Client: A phenylalanine stands out on one helix of my target, a PCRF domain-containing protein from Gammaproteobacteria. What does the surface around it want from an antibody Fv?

The target: MKDSIKAKLQSLIERQEEVSALLSEAGIISYHNKFRDLSKEYSHLEPIVKSFKEYTQALEDKQDAYEMLNEKDAELVEMAKEELKFA

The starting Fv: VH: EVQLQQSGAELVKPGSSVKISCKTSGDISSVDIMNWVKQSHGKSLEWIGNILLRFGIVRYNQKFKGKATLTVDKSSSTAYIQLNSLTSEDSAVYYCARTVLSDDGEDHFNMKYWGQGTTLTVSS VL: DIVMTQSPASLSASVGDTVTITCRASEFIDEFLTWYQQKQGGSPQLLVYAASNLYDAVPSRFSGSGSGTQFSLKINRLQPEDFGTYYCQHTLIIPTAFGGGTKLEIK

Here is the predicted structure of the unmutated complex.
Amino acid sequence: MKDSIKAKLQSLIERQEEVSALLSEAGIISYHNKFRDLSKEYSHLEPIVKSFKEYTQALEDKQDAYEMLNEKDAELVEMAKEELKFA
Amino acid sequence: EVQLQQSGAELVKPGSSVKISCKTSGDISSVDIMNWVKQSHGKSLEWIGNILLRFGIVRYNQKFKGKATLTVDKSSSTAYIQLNSLTSEDSAVYYCARTVLSDDGEDHFNMKYWGQGTTLTVSS
Amino acid sequence: DIVMTQSPASLSASVGDTVTITCRASEFIDEFLTWYQQKQGGSPQLLVYAASNLYDAVPSRFSGSGSGTQFSLKINRLQPEDFGTYYCQHTLIIPTAFGGGTKLEIK
């Protein structure tokens, strides 16, 4: 896996963790619009991050990650799902 | 219209643990929250924490960290509170209460729907 | 943490009376104040949100007011079904907190 693509994947994992932390902040209950936007973002990130975590586990069993390296979110999720069919 | 059904009353010994369930009806969105509230006899209500029903993201009152654990089973639409290392001070009525936010934001994180309450008695 | 102080702790009144319950926050909470009613043997029920907005189907004889740190719930033409315990709650930050309650009893 290319280092630029590993960096991209890591940034999505970190963003999901950041969104989770923001949703847990003490002041979030007074900012309902921000809460909704963060919940929407979490919903978009969850399947992507889940697929990449499953792919990363399969990679430690030595498999090619290149077909999962599409830059678009929807394409990344579809490619991760296809890779899991063959892992 | 949302209905919340809690598990029945519990009589337990000090030092044990208990798990109280709260089954919710209705569709669950990404913004729906289940709160847990303690009401001791002769005392006001205390907020224990809440859980984002779709994702299991929890928030705790620091006073209850280590005492309470909040979980959700998405397949059964059931939220849980587990209370550990029980003492007589944990004897109370425990409520689940659901916050539902509308798209227009008029709900302001209010607890719109409440369960019937679960009485916990910790007796030596 | 923000502490909510409710007064009076109990109140006796007759049907037809007008009563006022007050709630003070230890810190500025803007309008993030909710009122609940709990009848004997029941669960709390939402009455007022954002200090002054009546929740669905709550009679107009209830009114909430205030902002900042000082809040009131007023009940006009008290009815038999209005007796019970009233709680305020701030919803500004976690942990959210309730007032100590005001028990409204029939005289």
């Amino acid at each position: 896996m290319k280092d630029s693509i590993k960096a991209k994947l890591q940034s999505l994992i970190e963003r999901q963790e950041e969104v989770s932390a923001l949703l847990s902040e003490a002041g979030i209950i007074s900012y309902h619009n921000k809460f909704r936007d963060l919940s929407k973002e979490y919903s978009h990130l969850e399947p992507i991050v889940k697929s990449f975590k499953e792919y990363t586990q399969a990679l430690e069993d030595k498999q090619d990650a290149y077909e999962m390296l599409n830059e678009k979110d929807a394409e990344l999720v579809e490619m991760a799902k296809e890779e899991l069919k063959f892992a | 219209e949302v209905q919340l059904q809690q598990s029945g009353a519990e009589l337990v010994k000090p030092g044990s643990s208990v798990k109280i369930s709260c089954k919710t009806s209705g569709d669950i969105s990404s913004v729906d929250i289940m709160n847990w509230v303690k009401q001791s006899h002769g005392k006001s209500l205390e907020w224990i924490g809440n859980i984002l029903l779709r994702f299991g993201i929890v928030r705790y009152n620091q006073k209850f960290k280590g005492k309470a654990t909040l979980t959700v089973d998405k397949s059964s639409s059931t939220a849980y509170i587990q209370l550990n290392s029980l003492t007589s001070e944990d004897s109370a009525v425990y409520y689940c209460a659901r916050t539902v936010l509308s798209d227009d934001g008029e709900d302001h994180f209010n607890m719109k729907y409440w369960g019937q309450g679960t009485t916990l008695t910790v007796s030596s | 943490d923000i502490v909510m102080t409710q007064s009076p702790a109990s109140l006796s009144a007759s049907v037809g009376d007008t009563v006022t319950i007050t709630c003070r926050a230890s810190e500025f909470i803007d309008e993030f104040l909710t009122w609940y009613q709990q009848k004997q043997g029941g669960s709390p029920q939402l009455l007022v949100y954002a200090a002054s907005n009546l929740y669905d189907a709550v009679p107009s004889r209830f009114s909430g007011s205030g902002s900042g740190t000082q809040f009131s719930l007023k009940i006009n033409r008290l009815q038999p079904e209005d007796f019970g315990t009233y709680y305020c709650q701030h919803t500004l930050i976690i942990p959210t907190a309730f007032g100590g309650g005001t028990k409204l009893e029939i005289k």

Consultant: Every structure and mutation effect here is computed, not measured. Numbering is sequential along each chain; binder residues carry VH or VL, and the rest are the target's. The starting Fv is our incumbent, the best design so far. It has no reliable pose, so its contacts are unknown.

Client: Would VH Leu101Gln in CDR-H3 with VL Thr96Arg in CDR-L3 hold the target more firmly?

Consultant: No, less firmly, by prediction. Both add polarity, but without a pose the cause is unclear.

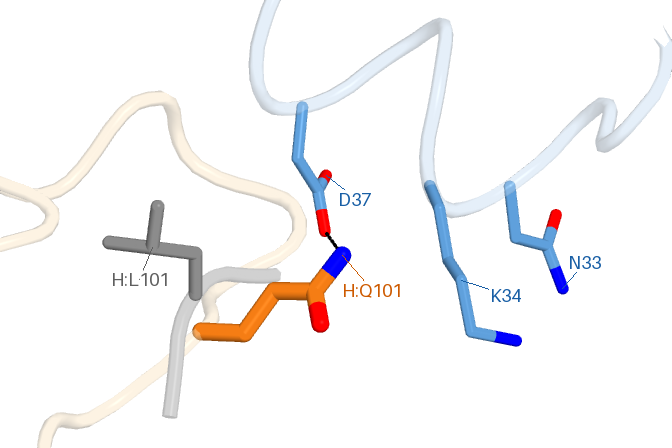
VH Leu101Gln near target Asn33, Lys34 and Asp37, with the old binder overlaid on the new pose (old side chain gray, new orange, target blue). These views use one predicted model apiece and draw its polar contacts as dashes; a bond that most other predictions lack is treated as absent in the text.

Client: Say whether VH Arg59Asn in CDR-H2 with VH Leu101Met raises binding.

Consultant: It lowers predicted binding. A positive charge goes, but no dependable contacts explain the result.

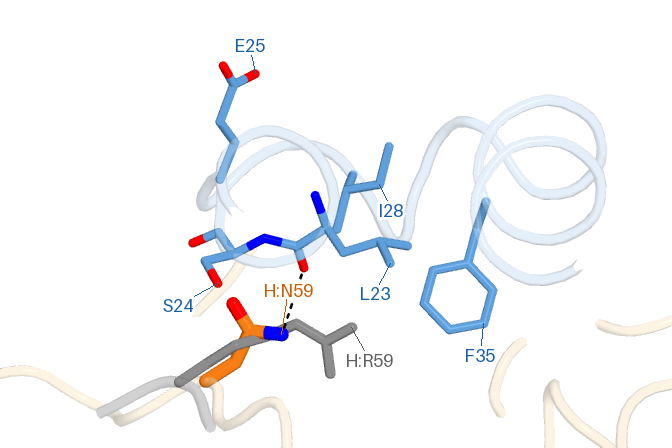
VH Arg59Asn near target Leu23, Ser24 and Glu25.

Client: Is VH Lys112Ile in CDR-H3 with VL Leu92Phe in CDR-L3 an improvement or a regression?

Consultant: A predicted regression. The extra hydrophobic surface leaves the pose unresolved.

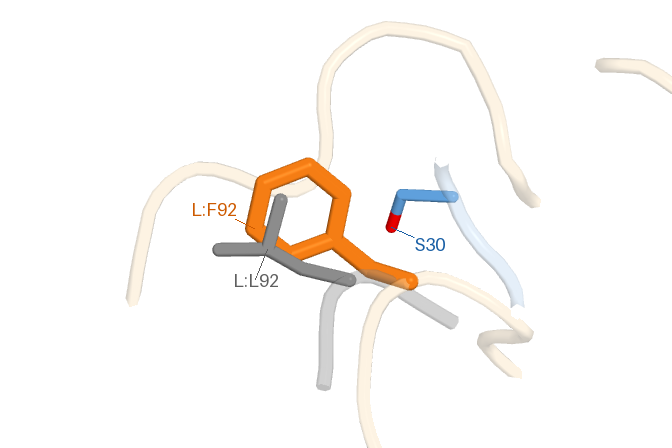
VL Leu92Phe near target Ser30.

Client: Is binding enhanced by VH His108Arg with VL Ile93Trp, in those same loops?

Consultant: No, it is computed to diminish. Both side chains grow, but the placement is too uncertain to suggest a reason.

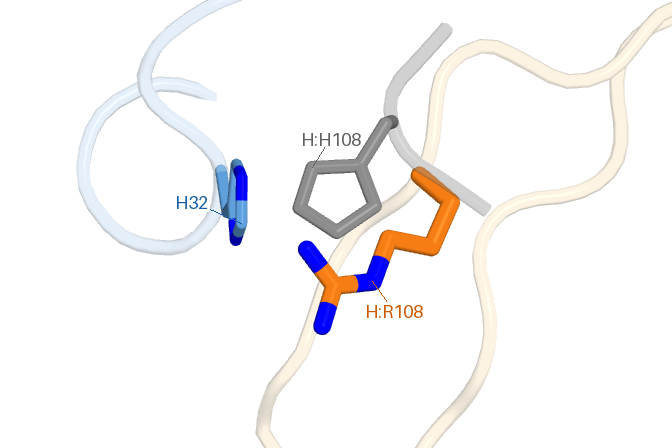
VH His108Arg near target His32.

Client: Would VH Ser30Ile in CDR-H1 with VH Val58Thr in CDR-H2 give a firmer hold?

Consultant: Yes, a firmer predicted hold, making this the incumbent. A credible pose appears, with VH Ile30 against Ser39 and Lys40, and VH Thr58 grazing Ser24. Isoleucine may cover the hydrocarbon stretch of that lysine, though either mutation could be responsible.

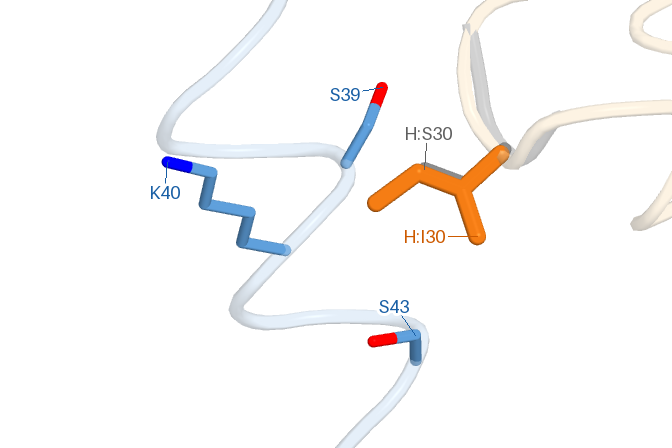
VH Ser30Ile near target Ser39, Lys40 and Ser43.

Client: In that pose VH His108 rests on His32, and VL Ile93 on Ala26. Does VH His108Phe with VL Ile93Asp raise binding?

Consultant: It lowers predicted binding sharply, and the pose becomes uncertain. Burying a charge against alanine may be costly, as may losing histidine's polar ring.

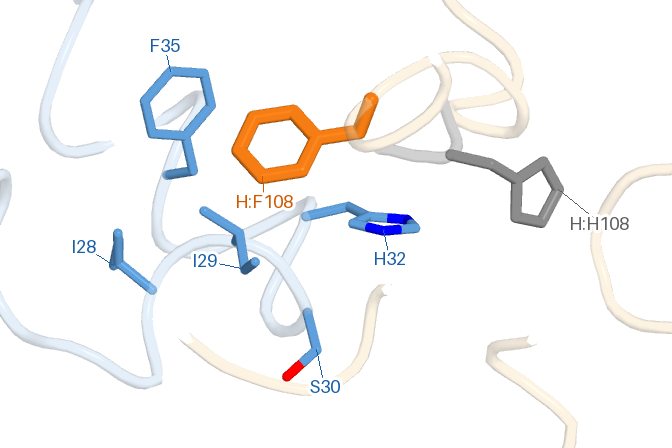
VH His108Phe, overlaid on the earlier pose, near target Ile29, His32 and Phe35.

Client: VH Phe55 in CDR-H2 lies against Tyr42, Ser43 and Glu46, while VH Ser102 brushes Arg36. Is VH Phe55Ile with VH Ser102Arg an improvement or a regression?

Consultant: A modelled regression, with no trustworthy pose. Isoleucine may cover the helix less well than a ring, and arginine could repel Arg36.

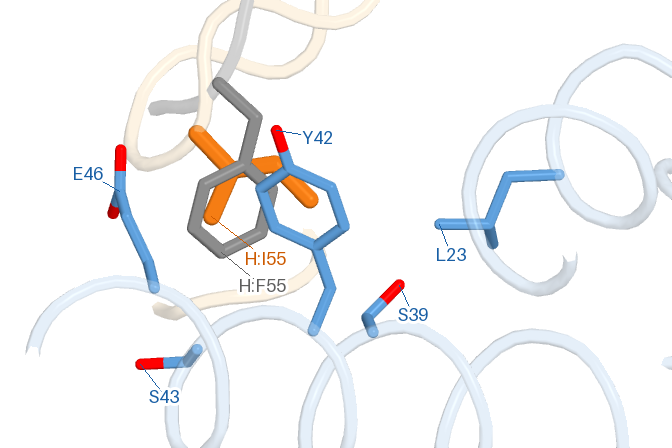
VH Phe55Ile near target Tyr42, Ser43 and Glu46.

Client: VL Phe32 in CDR-L1 leans on Ser30, and VL Thr91 skims Ile29 and Ser30. Does VL Phe32Tyr with VL Thr91Leu enhance binding?

Consultant: No, predicted binding is greatly diminished. The pose is unresolved; perhaps the larger side chains crowd this patch.

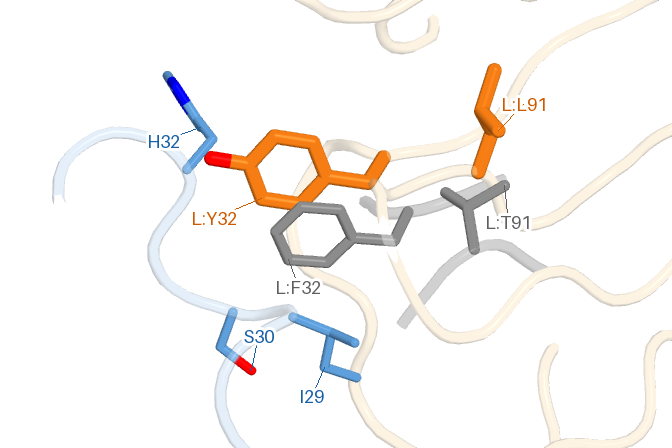
VL Phe32Tyr and VL Thr91Leu near target Ile29, Ser30 and His32.

Client: Back beside Tyr42 and Arg36, would VH Phe55Tyr with VH Ser102Gly hold more firmly?

Consultant: No, less firmly as modelled, and without a settled pose. The added hydroxyl may be awkward to bury, or glycine may loosen CDR-H3.

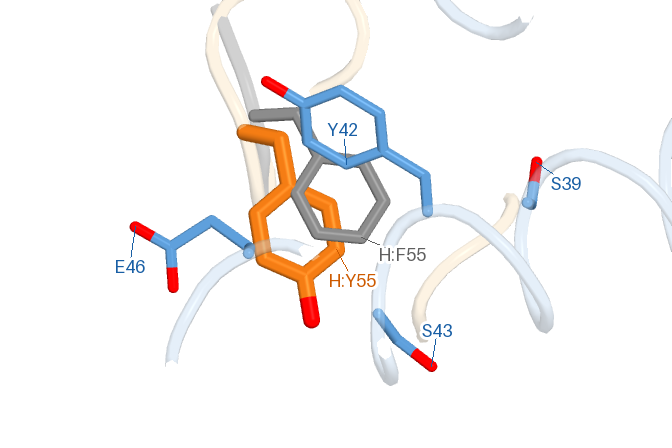
VH Phe55Tyr near target Ser39, Tyr42 and Ser43.

Client: VH Leu52 in CDR-H2 touches Phe35. Say whether VH Leu52Ile raises binding when VH Phe55Lys also replaces the ring on Tyr42.

Consultant: It doesn't; predicted binding falls steeply, and no clear pose remains. Trading aromatic packing for a charge seems the harsher change, though this step cannot separate them.

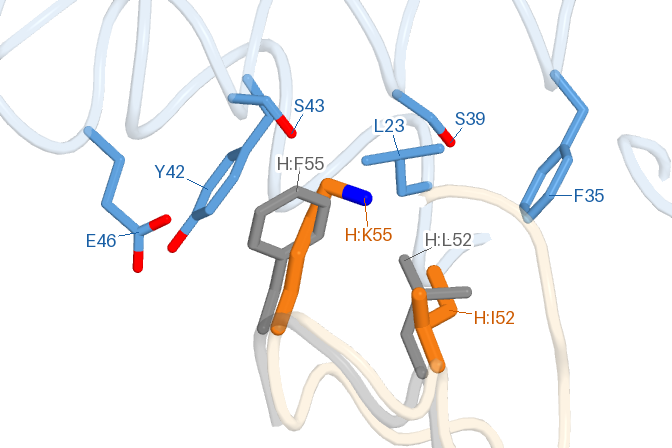
VH Phe55Lys and VH Leu52Ile near target Leu23, Phe35 and Tyr42.

Client: At the Phe35 and Ala26 contacts, is VH Leu52Pro with VL Ile93Ser an improvement or a regression?

Consultant: A large predicted regression, with placement uncertain. Both shrink hydrophobic side chains, and proline may also distort the backbone.

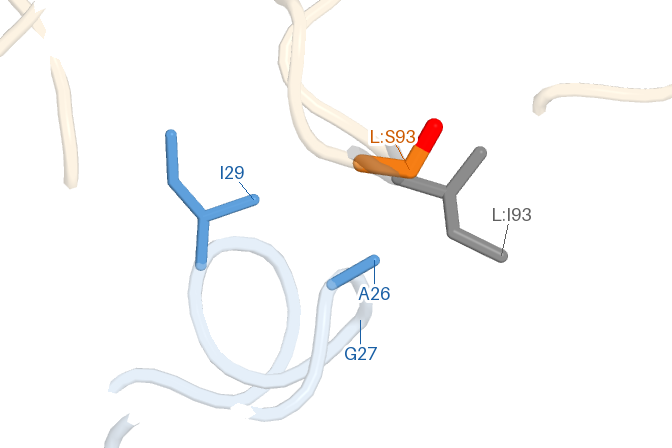
VL Ile93Ser near target Ala26, Gly27 and Ile29.

Client: VH Asp107 contacts His32. VL Ile94 sits against Ala26 and Ile29, with a backbone-to-backbone hydrogen bond to Ala26. Is binding enhanced by VH Asp107Ser with VL Ile94Tyr?

Consultant: No, it is expected to be much diminished. No firm pose emerges, but a bulky tyrosine could push those backbones apart.

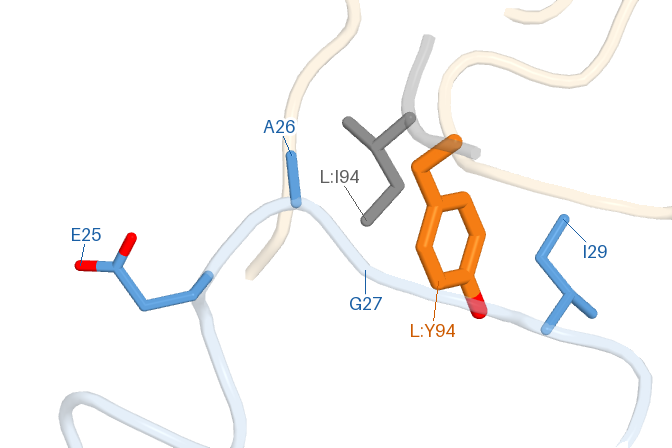
VL Ile94Tyr near target Ala26, Gly27 and Ile29.

Client: VH Phe109 meets Ile29. Would VH Phe109Met, with VH Asp107Phe at the His32 contact, tighten the hold?

Consultant: No, the computed hold is far weaker and the pose doubtful. CDR-H3 may need its polar residue by His32, its ring by Ile29, or both.

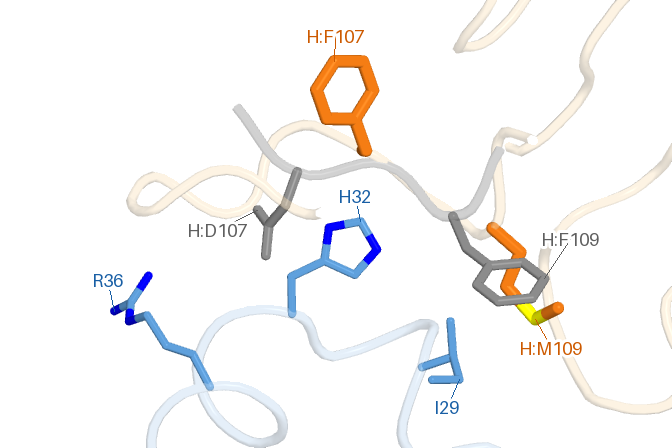
VH Asp107Phe and VH Phe109Met near target Ile29, His32 and Arg36.

Client: VH Arg59 hydrogen-bonds to the Leu23 backbone and lies against Ser24. Does VH Arg59Glu, with VH Ser102Lys beside Arg36, raise binding?

Consultant: It lowers predicted binding greatly, leaving no reliable pose. Glutamate cannot donate arginine's hydrogen bond, and lysine may repel Arg36.

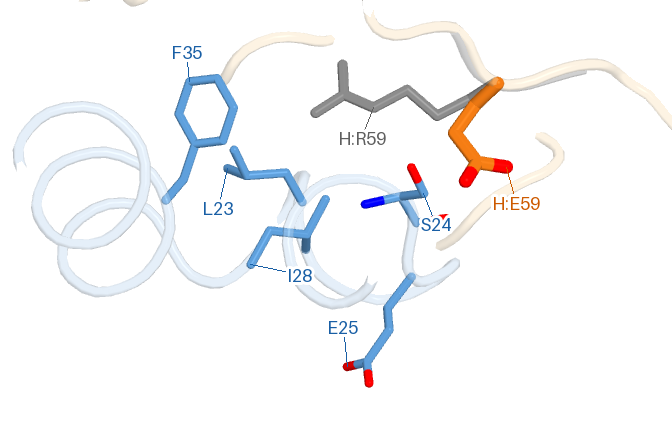
VH Arg59Glu, overlaid on the earlier pose, near target Leu23, Ser24 and Glu25.

Client: VL Phe32 touches Ser30, while VL Thr96 has no consistent partner. Is VL Phe32Ala with VL Thr96Ile an improvement or a regression?

Consultant: Neither; it is predicted on par, so the incumbent stays. VL Ala32 loses steady contact and VH Leu52 leaves Phe35, while VL Ile96 grazes Ile29 and VL Ile93 gains Gly27. Gains may offset losses, and the ring appears dispensable here.

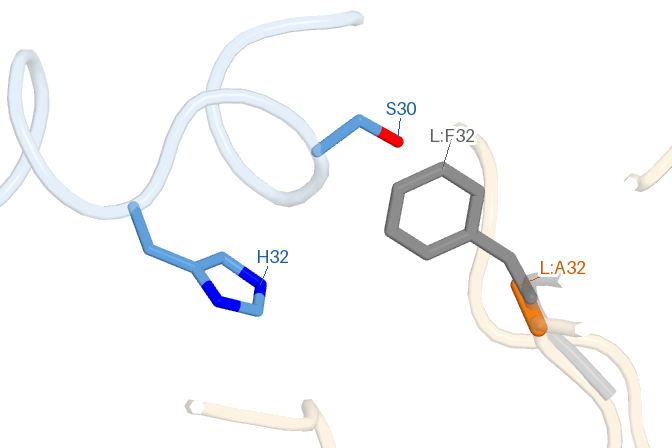
VL Phe32Ala near target Ser30 and His32.

Client: VH Ile57 nestles among Ser20, Leu23 and Tyr42, and the VL Leu92 backbone hydrogen-bonds to Ser30. Does VH Ile57Gln with VL Leu92Phe enhance binding?

Consultant: No, modelled binding is greatly diminished and the pose unclear. A polar amide probably suits that largely hydrophobic patch poorly, although VL Leu92Phe also features in an earlier loss.

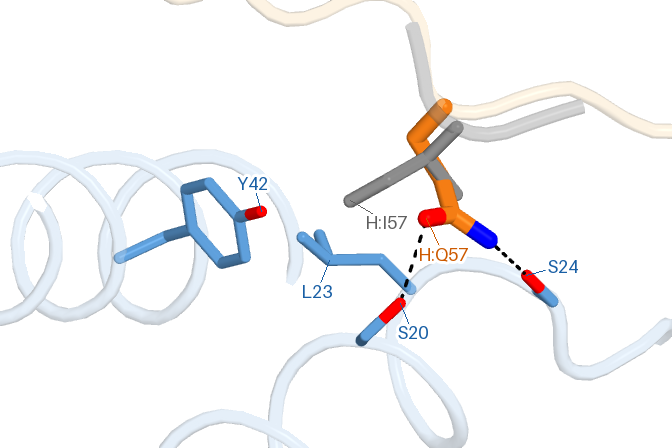
VH Ile57Gln near target Ser20, Leu23 and Tyr42.

Client: At the Ser30 and Ala26 contacts, would VL Leu92Tyr with VL Ile93Leu hold more firmly?

Consultant: Yes, more firmly by prediction, and both join the incumbent. VL Tyr92 keeps the backbone bond to Ser30, VL Leu93 stays on Ala26, and VH Phe109 now reaches Phe35. The benefit may be indirect, through a shift in the neighbouring CDR-H3.

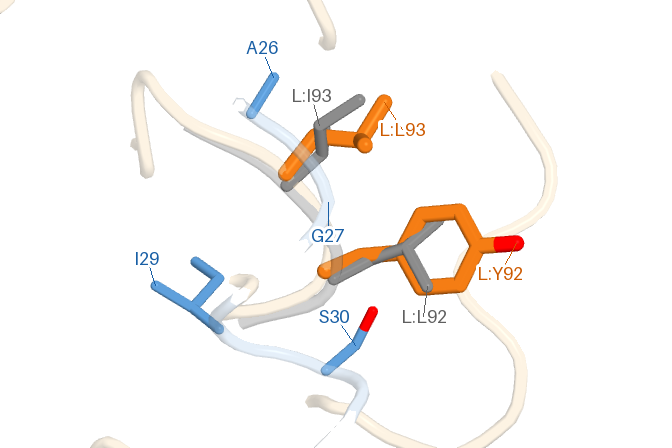
VL Leu92Tyr and VL Ile93Leu near target Ala26, Ile29 and Ser30.

Client: VH Val31 in CDR-H1 presses on Phe35 and Arg36, and VH Leu52 on Phe35. Say whether VH Val31Thr with VH Leu52Ile raises binding.

Consultant: It does, as predicted, and both are kept. VH Thr31 retains both partners, VH Ile52 spans Leu23 and Phe35, and VH Phe55 trades Glu46 for Ser39. Isoleucine's branching may fit better, while threonine offers valine's shape with a hydroxyl near a charged residue. This suggests VH Phe55Lys drives the earlier loss involving VH Leu52Ile.

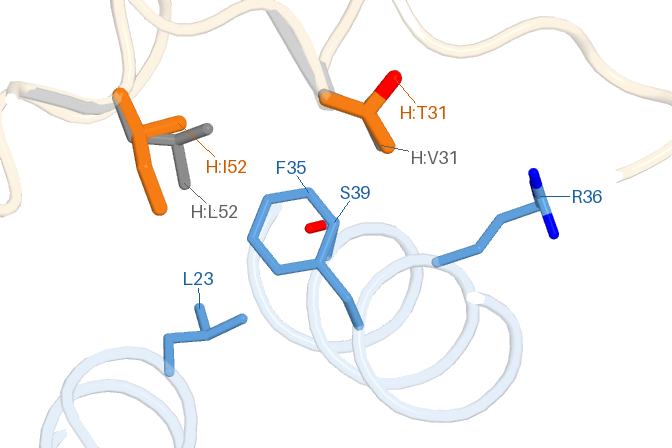
VH Val31Thr and VH Leu52Ile near target Leu23, Phe35 and Arg36.

Client: Which design comes out best?

Consultant: That one, carrying VH Ser30Ile, Val31Thr, Leu52Ile and Val58Thr, plus VL Leu92Tyr and Ile93Leu. Its predicted binding is far better than the starting Fv's, though confidence in the interface is only moderate.

Its sequence: VH: EVQLQQSGAELVKPGSSVKISCKTSGDISITDIMNWVKQSHGKSLEWIGNIILRFGITRYNQKFKGKATLTVDKSSSTAYIQLNSLTSEDSAVYYCARTVLSDDGEDHFNMKYWGQGTTLTVSS VL: DIVMTQSPASLSASVGDTVTITCRASEFIDEFLTWYQQKQGGSPQLLVYAASNLYDAVPSRFSGSGSGTQFSLKINRLQPEDFGTYYCQHTYLIPTAFGGGTKLEIK

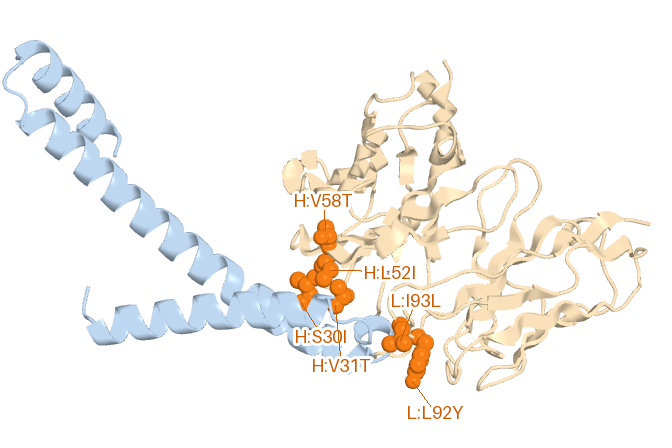
The whole final complex, target pale blue and binder pale orange, with side chains that differ from the start as orange spheres.

Client: So what does this target want?

Consultant: The predictions favor hydrophobic cover for Phe35, from VH Ile33, Ile52, Leu101 and Phe109, with the small VH Thr31 alongside. Nearby they favor branched aliphatics, VH Ile30 against Lys40 and VH Ile57 against Tyr42, and the plain ring of VH Phe55 over Ser39, Tyr42 and Ser43. Aliphatic VL Leu93 and Ile94 suit the Ala26 loop. Backbone hydrogen bonds complete the interface: VH Ser102 to Arg36, VH Asp107 to His32, VL Tyr92 to Ser30 and VL Ile94 to Ala26.

They disfavor charged or polar replacements for VH Phe55, VH Ile57 and VL Leu93, positive charge at VH 102, proline at VH 52, extra bulk at VL 91 or 94, and losing VH Arg59. Since every step pairs two mutations, each single-position preference remains an inference.